Single and combined swaps in an antibody Fv designed against a LuxR family regulator

The starting design was an antibody Fv modelled against a LuxR family transcriptional regulator from Actinomycetes, with its CDR-H2 lying across the target's strands and adjoining loops. All structures and effects on binding described here were computed, and none was measured.

Target sequence, possibly a single domain of the protein: MLSHSLVSLADELLADARAAHTGRSAKTLHGGRDHALRQTLLAFAAGKRTGKHESPGEATLQVLRGKVVLSTDDGVWEGTEGEYLVLPAQQHDLEAVEDAVVLLTTAVTTHSEA

Starting design: VH: QVQLQESGPGLVKPSETLSLTCTVSGFSLIYSGIHWVRQAPGKGLEWLGVIEWDGIEFYNTPFTSRLTISVDTSKNQFSLKLSSVTAADTAVYYCARSYKSGIDHWGQGTLVTVSS VL: EIVLTQSPDFQSVTPKEKVTITCRASQSVENYLHWYQQKPDQSPKLLIKHASNLQSGIPSRFSGSGSGTDFTLTINSLEAEDAATYYCQQDYDDPDTFGQGTKLEIK

Binder residues are labelled HC for the heavy chain and LC for the light chain. Numbering is sequential along each chain and follows no antibody scheme.

Much of the starting interface paired binder acids with target bases. HC Glu52 formed salt bridges with target Arg33 and Arg38, joined by LC Asp91 and LC Asp96 at the former and HC Asp54 at the latter. HC Glu57 paired with target Arg24, and LC Asp93 with target Lys27. Beside these charges, HC Trp53, Ile56 and Phe58 covered part of the strand surface, while HC Ile30 and Tyr31 met target Val108. Each trial was made from the best design so far, called the incumbent, and compared with it.

Trial 1. The swap LC Y32K replaced a CDR-L1 tyrosine that lay against target Asp34 and hydrogen-bonded to it. The change was predicted to be helpful, and the variant became the incumbent. The lysine formed a salt bridge with the same aspartate. A full positive charge probably suited this acidic loop residue better than a neutral hydroxyl had.

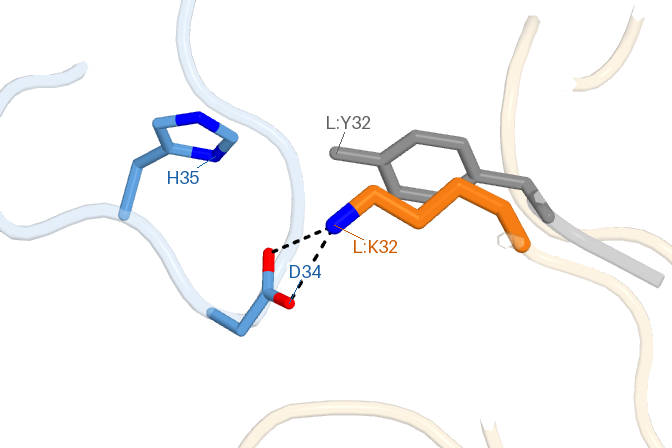
LC Y32K beside target Asp34 and His35, with the old side chain in gray, the new one in orange and target residues in blue. The close-ups each come from a single predicted structure, whose polar contacts are dashed; the text counts only contacts that most of the models share.

Trial 2. HC S28K put a long, basic side chain in CDR-H1, where the serine had made no consistent contact with the target. The swap was predicted to be harmless but brought no gain, so it was not kept. The lysine likewise found no lasting partner, and presumably remained mostly in solvent.

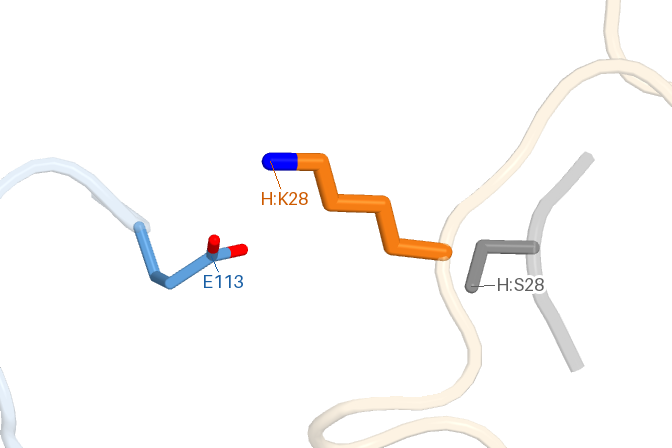
HC S28K, shown with target Glu113.

Trial 3. HC W53D, F58A and Y59T in CDR-H2 were combined with HC K100Y in CDR-H3. The tryptophan had rested on target Arg38, Pro56, Thr106 and Val108, and the phenylalanine on target Ala26, Lys27 and Thr40. The tyrosine had touched target Thr22, and the lysine target Asp34. Together the swaps were predicted to be very harmful, and they were discarded. The variant could not be placed reliably on the target, so its contacts were unknown. Stripping three aromatic rings from CDR-H2 plausibly removed much of its packing surface, although no single swap could be blamed.

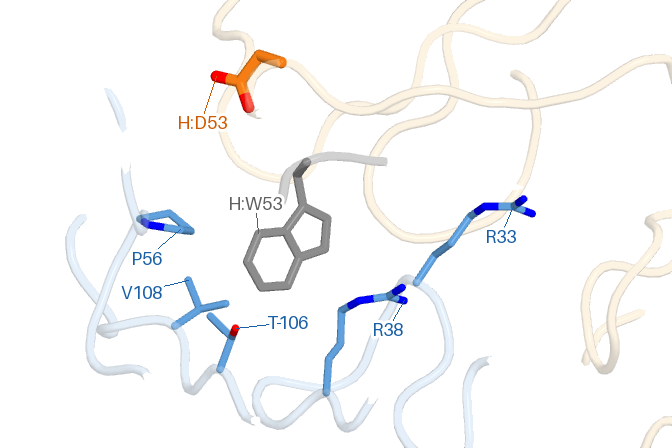
HC W53D superimposed on the incumbent's pose, with target Arg33, Arg38, Pro56, Thr106 and Val108.

Trial 4. HC L29K exchanged a hydrophobic CDR-H1 residue, which had no regular contact with the target, for a charged one. This was predicted to be helpful and was carried forward. The lysine did not engage the target either, so the contacts did not explain the gain. An indirect effect on loop shape or overall charge was possible.

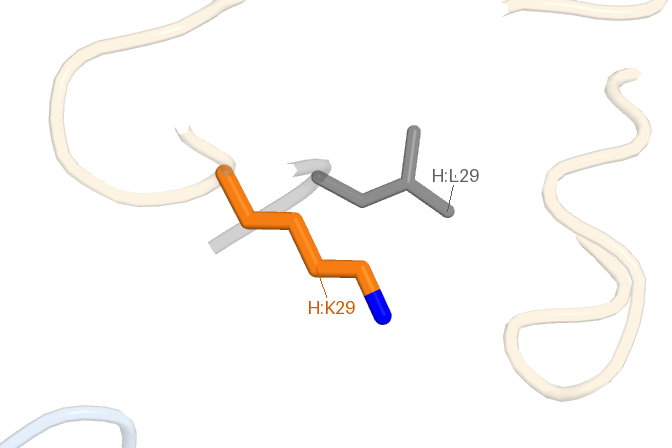
HC L29K, with no target residue near enough to be drawn.

Trial 5. HC K100E reversed the charge of the CDR-H3 residue that leaned on target Asp34. The reversal was predicted to be harmful, and the lysine stayed. The glutamate still lay against the aspartate, which suggested repulsion between neighbouring carboxylates. The salt bridge from HC Glu52 to target Arg38, which had lapsed in the incumbent, reappeared but evidently did not compensate.

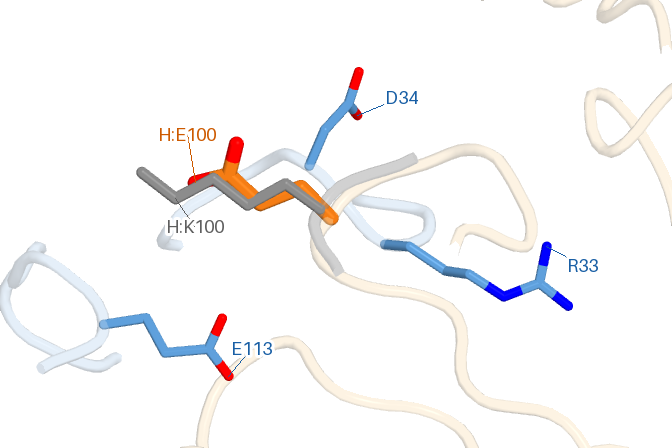
HC K100E with target Arg33, Asp34 and Glu113.

Trial 6. LC N31S shortened a CDR-L1 residue that had no persistent partner on the target. Predicted to be harmless, the swap left the incumbent in place. The serine also stayed out of the interface, where trading one small polar side chain for another would be expected to matter little.

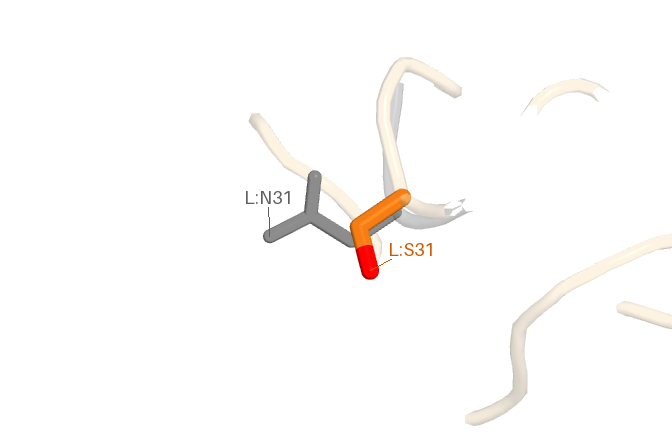
LC N31S, with no target residue in drawing range.

Trial 7. HC G55Y added an aromatic ring to CDR-H2 at a glycine that only grazed target His53. The addition was predicted to be helpful, and it joined LC Y32K and HC L29K in the incumbent. The tyrosine packed against the histidine, probably covering surface that glycine could not reach. Elsewhere, HC Glu52 regained its salt bridge with target Arg38 and HC Ile56 reached target Thr40, while LC Asp94 lost its hydrogen bonds to target Thr28. Closer seating of CDR-H2 may have outweighed that loss.

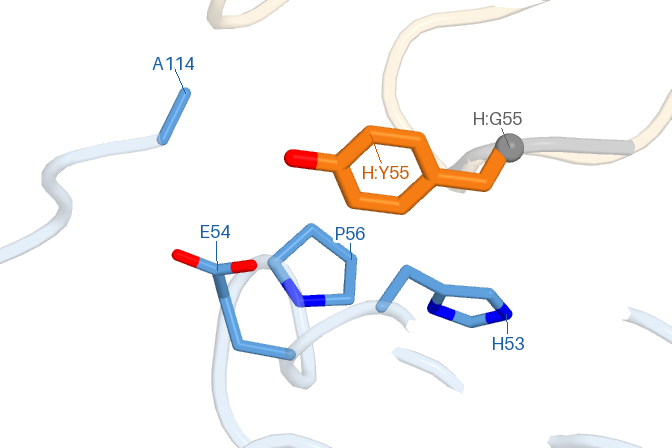
HC G55Y with target His53, Glu54, Pro56 and Ala114.

Trial 8. HC V50G, D54S, Y55T and E57Y were made together in CDR-H2. The valine had brushed target Arg33 and the tyrosine had lain on target His53, while the aspartate and glutamate had formed salt bridges with target Arg38 and Arg24, respectively. The set was predicted to be very harmful and was dropped. No dependable binding orientation emerged. The removal of two acids that had paired with arginines was a likely cause, but this trial could not separate it from the loss of the ring or the added flexibility of glycine.

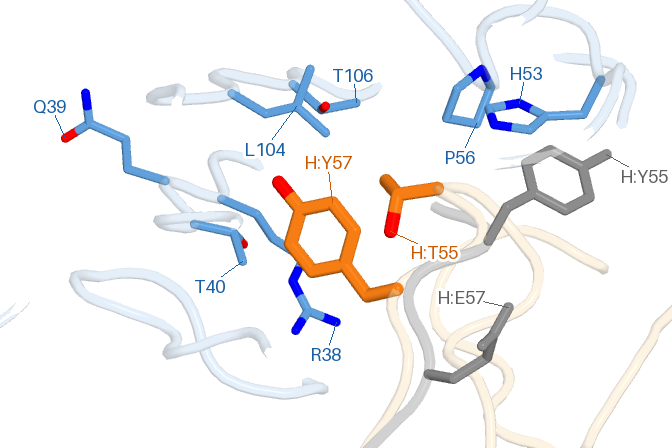
HC E57Y and Y55T overlaid on the incumbent's pose, with target residues including Arg38, Thr40, His53 and Leu104.

Trial 9. HC D54S was made alone, replacing the aspartate that packed against target Arg38 and paired with its charge. This swap was predicted to be very harmful, and the aspartate was retained. The serine made only glancing contact with target His53, and HC Glu52 also stopped packing against target Arg38. A carboxylate here appeared to hold the arginine in place in a way that a hydroxyl could not. This swap might by itself have accounted for much of the decline in trial 8.

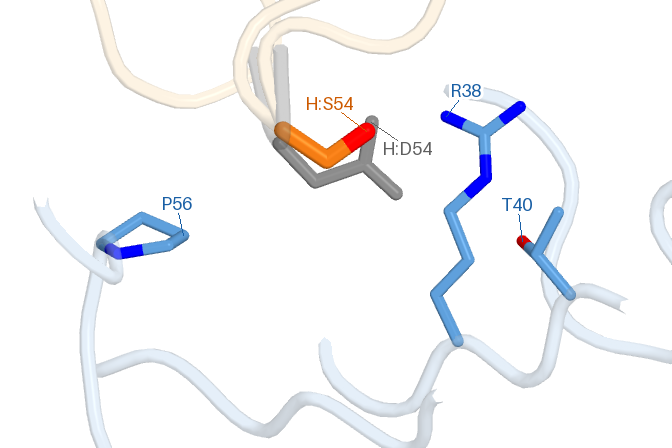
HC D54S with target Arg38, Thr40 and Pro56.

Trial 10. HC E52D removed one methylene from the CDR-H2 acid that contacted both target Arg33 and Arg38. The shortening was predicted to be harmless, and without a gain it was not adopted. Aspartate preserved the packing and salt bridges with both arginines, although HC Trp53 lost contact with target Arg38. The site seemed to accept either length of acidic side chain.

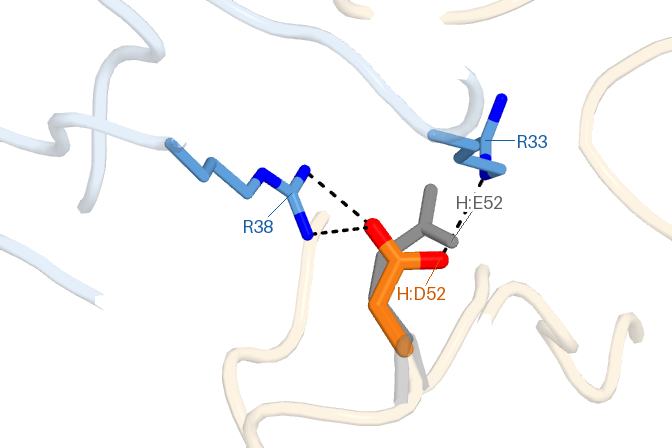
HC E52D with target Arg33 and Arg38.

Trial 11. LC N53T altered a CDR-L2 position that made no sustained contact with the target. It was predicted to be harmless, and the incumbent stood. The threonine remained unengaged, which probably explained the lack of effect. Nearby, LC His50 gained a hydrogen bond to target Asp34 without evident benefit.

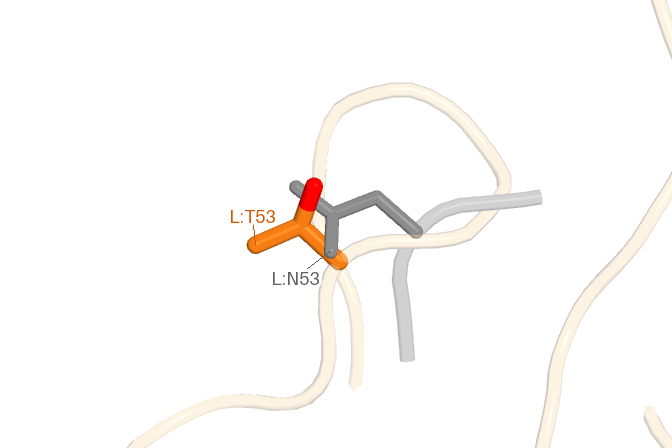
LC N53T, with no target residue close enough to appear.

Trial 12. HC I30S and H35M in CDR-H1 accompanied HC E52Q and W53V in CDR-H2. The isoleucine had touched target Val108, the histidine had skimmed target Arg33, and the glutamate had bridged target Arg33 and Arg38. The tryptophan had spanned target Arg38, Pro56, Thr106 and Val108. The combination was predicted to be harmful and was set aside. HC Gln52 scarcely reached the arginines, and HC Val53 kept only target Val108. HC Asp54 also lost its salt bridge, and HC Tyr31 its contact with target Val108. New contacts from HC Ser30 to target His111 and from HC Ser32 to target Arg33 did not make up the difference. Lost charge pairing and reduced packing were both plausible causes.

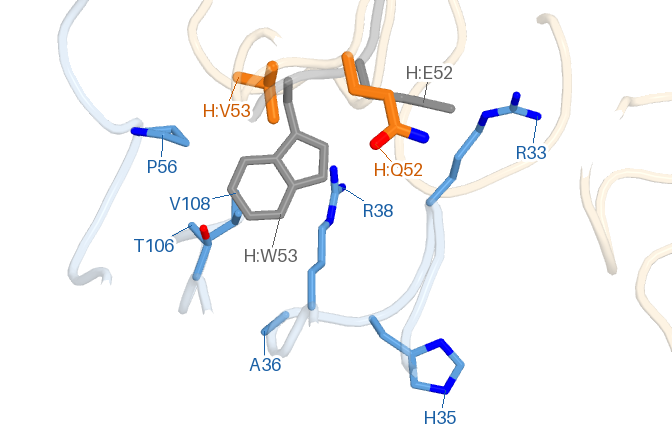
HC W53V and E52Q with target residues including Arg33, Arg38, Pro56, Thr106 and Val108.

Trial 13. HC S28K was tried again on the newer incumbent, in which the serine still had no stable partner. Once more it was predicted to be harmless and was not retained. This time the lysine lay against target Glu113 and hydrogen-bonded to its backbone, while HC Trp53 came away from target Arg38. A contact so near the end of the target chain may have been worth little, or the gain and loss may have cancelled.

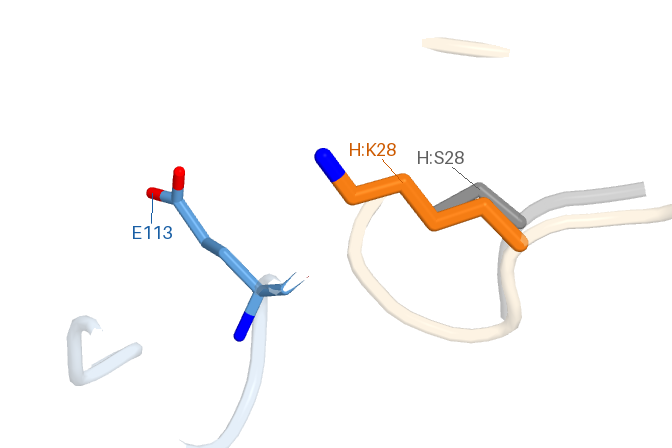
HC S28K beside target Glu113.

Trial 14. HC W53Y was combined with three reversions to the starting sequence, HC K29L, HC Y55G and LC K32Y. HC Trp53 had covered target Arg38, Pro56, Thr106 and Val108, and HC Lys29 had no lasting contact. HC Tyr55 had met target His53, and LC Lys32 had paired with target Asp34. These swaps were predicted to be harmful, leaving the incumbent unchanged. HC Tyr53 reached only target Pro56 and Val108, and neither HC Leu29 nor HC Gly55 engaged the target. LC Tyr32 replaced the salt bridge with hydrogen bonds to target Asp34 and His35, and LC Asp94 recovered its bonds to target Thr28. Undoing three helpful swaps could have explained the decline, so the effect of the smaller ring at HC position 53 remained uncertain.

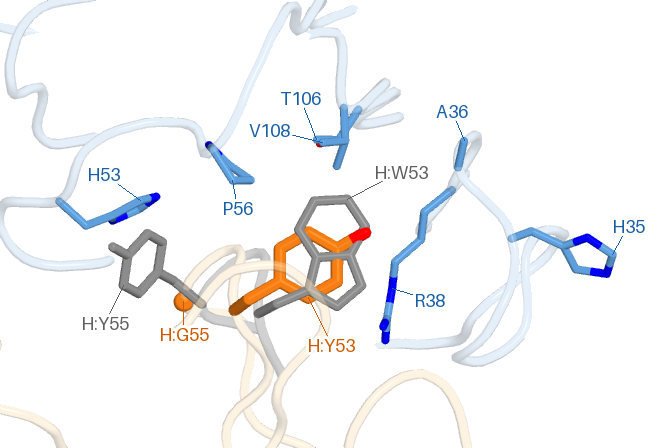
HC W53Y and Y55G with target residues including Arg38, His53, Pro56, Thr106 and Val108.

Trial 15. LC D96E lengthened the CDR-L3 acid that formed a salt bridge with target Arg33. The swap was predicted to be harmful and was rejected. The salt bridge survived, and HC Ser98 added a hydrogen bond to the same arginine, so the contacts offered no explanation. The longer side chain may have fitted only with some strain. In contrast to HC position 52, this site did not treat the two acids as equivalent.

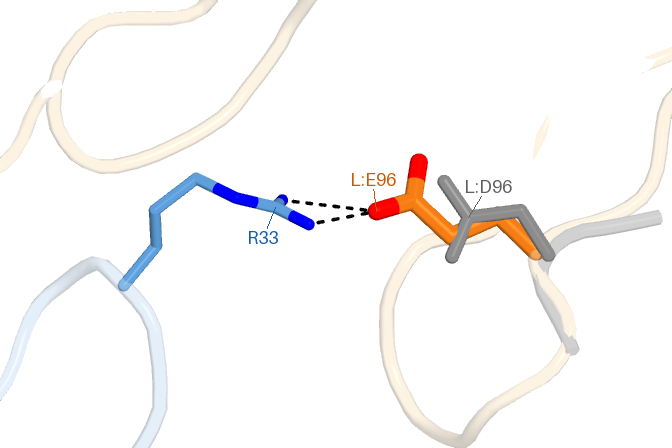
LC D96E with target Arg33.

Trial 16. HC Y59N put a small amide in place of the CDR-H2 ring that rested on target Thr22. With the swap predicted to be harmful, the tyrosine was kept. The asparagine made no consistent contact, and HC Ile56 lost target Thr40, although HC Asp54 gained contact with target Thr106. The ring probably supplied the reach needed to touch this target loop and helped to position the rest of CDR-H2.

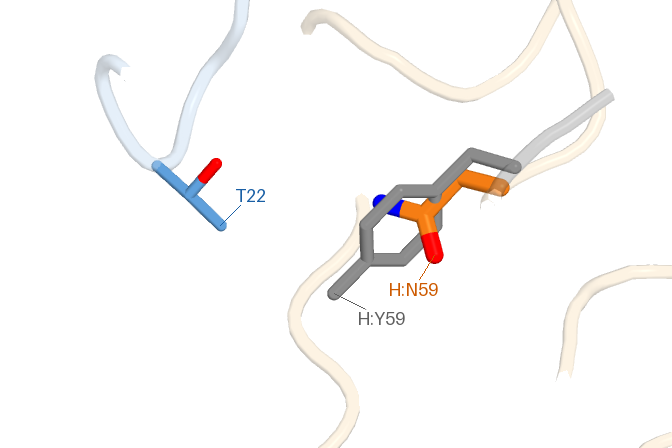
HC Y59N with target Thr22.

Trial 17. HC Y31G removed the CDR-H1 side chain that lay across target Asp34, Ala36 and Val108. Its removal was predicted to be harmful and was not carried forward. Glycine made only a marginal contact with target Thr110, and a new hydrogen bond from LC His50 to target Asp34 did not offset the loss. The tyrosine had probably filled space between two target loops, and glycine may also have loosened CDR-H1.

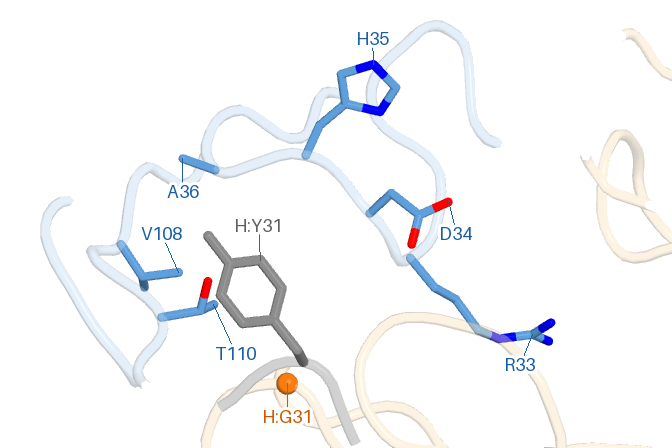
HC Y31G with target residues including Asp34, Ala36, Val108 and Thr110.

Trial 18. HC S28K and E52D were combined with HC I103M in CDR-H3 and LC P95K in CDR-L3. Of the residues replaced, only HC Glu52 had consistently engaged the target, at Arg33 and Arg38. The set was predicted to be very helpful, and the variant became the incumbent. HC Asp52 kept both salt bridges and HC Lys28 lay against target Glu113, whereas HC Met103 and LC Lys95 found no regular partners. LC Asp94 now packed against target Thr28 and hydrogen-bonded to its side chain and backbone, while LC Asp93 lost its salt bridge with target Lys27. Replacing the proline may have let CDR-L3 settle differently. Because HC S28K and E52D had each been neutral alone, the gain probably came from one or both of the other swaps or from the combination, but no variant isolated its source.

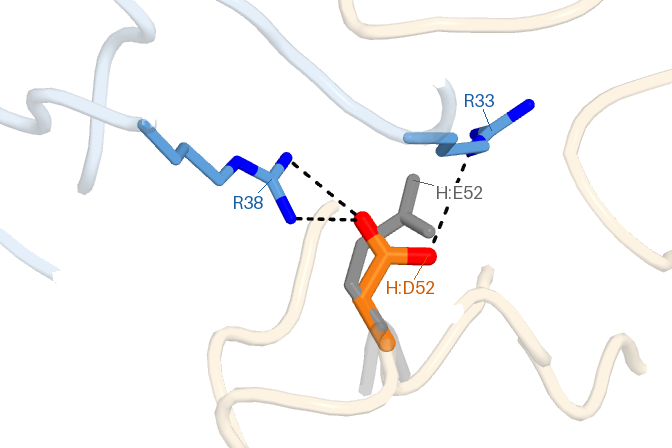
HC E52D, drawn with target Arg33 and Arg38.

The design from trial 18 was the best overall. It carried HC S28K, L29K, E52D, G55Y and I103M, together with LC Y32K and P95K. Its interface was modelled with confidence, and its predicted binding was far better than that of the starting design.

Final design: VH: QVQLQESGPGLVKPSETLSLTCTVSGFKKIYSGIHWVRQAPGKGLEWLGVIDWDYIEFYNTPFTSRLTISVDTSKNQFSLKLSSVTAADTAVYYCARSYKSGMDHWGQGTLVTVSS VL: EIVLTQSPDFQSVTPKEKVTITCRASQSVENKLHWYQQKPDQSPKLLIKHASNLQSGIPSRFSGSGSGTDFTLTINSLEAEDAATYYCQQDYDDKDTFGQGTKLEIK

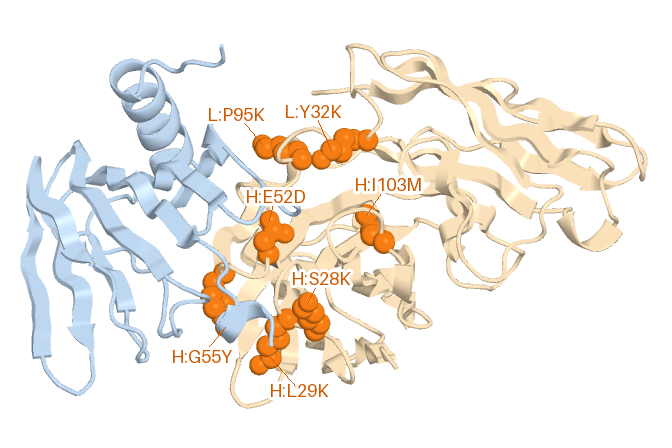
The whole final complex, with the target in pale blue, the binder in pale orange and side chains that differ from the start as orange spheres.

Overall, the predictions favored a binder that met target Arg33 and Arg38 with acids. The clearest requirement was HC Asp54, where serine alone caused a large decline. HC position 52 accepted aspartate or glutamate, whereas LC position 96 preferred aspartate. The adjacent target Asp34 called for the opposite charge, with lysine preferred over tyrosine at LC position 32 and over glutamate at HC position 100.

Around these charges, the predictions favored aromatic side chains: HC Tyr31 against the loop bearing target Asp34, HC Tyr55 on target His53 and HC Tyr59 on target Thr22. HC Trp53, Ile56 and Phe58 supplied further packing, and HC Glu57 paired with target Arg24, although none was tested alone. Small polar swaps at LC positions 31 and 53 made no difference, while HC Lys29 and the swaps of trial 18, taken as a set, were favored for reasons that remained unclear. The changes to avoid were neutralizing the acid at HC position 54, lengthening the one at LC position 96, placing an acid against target Asp34 and trimming the aromatic residues of CDR-H1 and CDR-H2.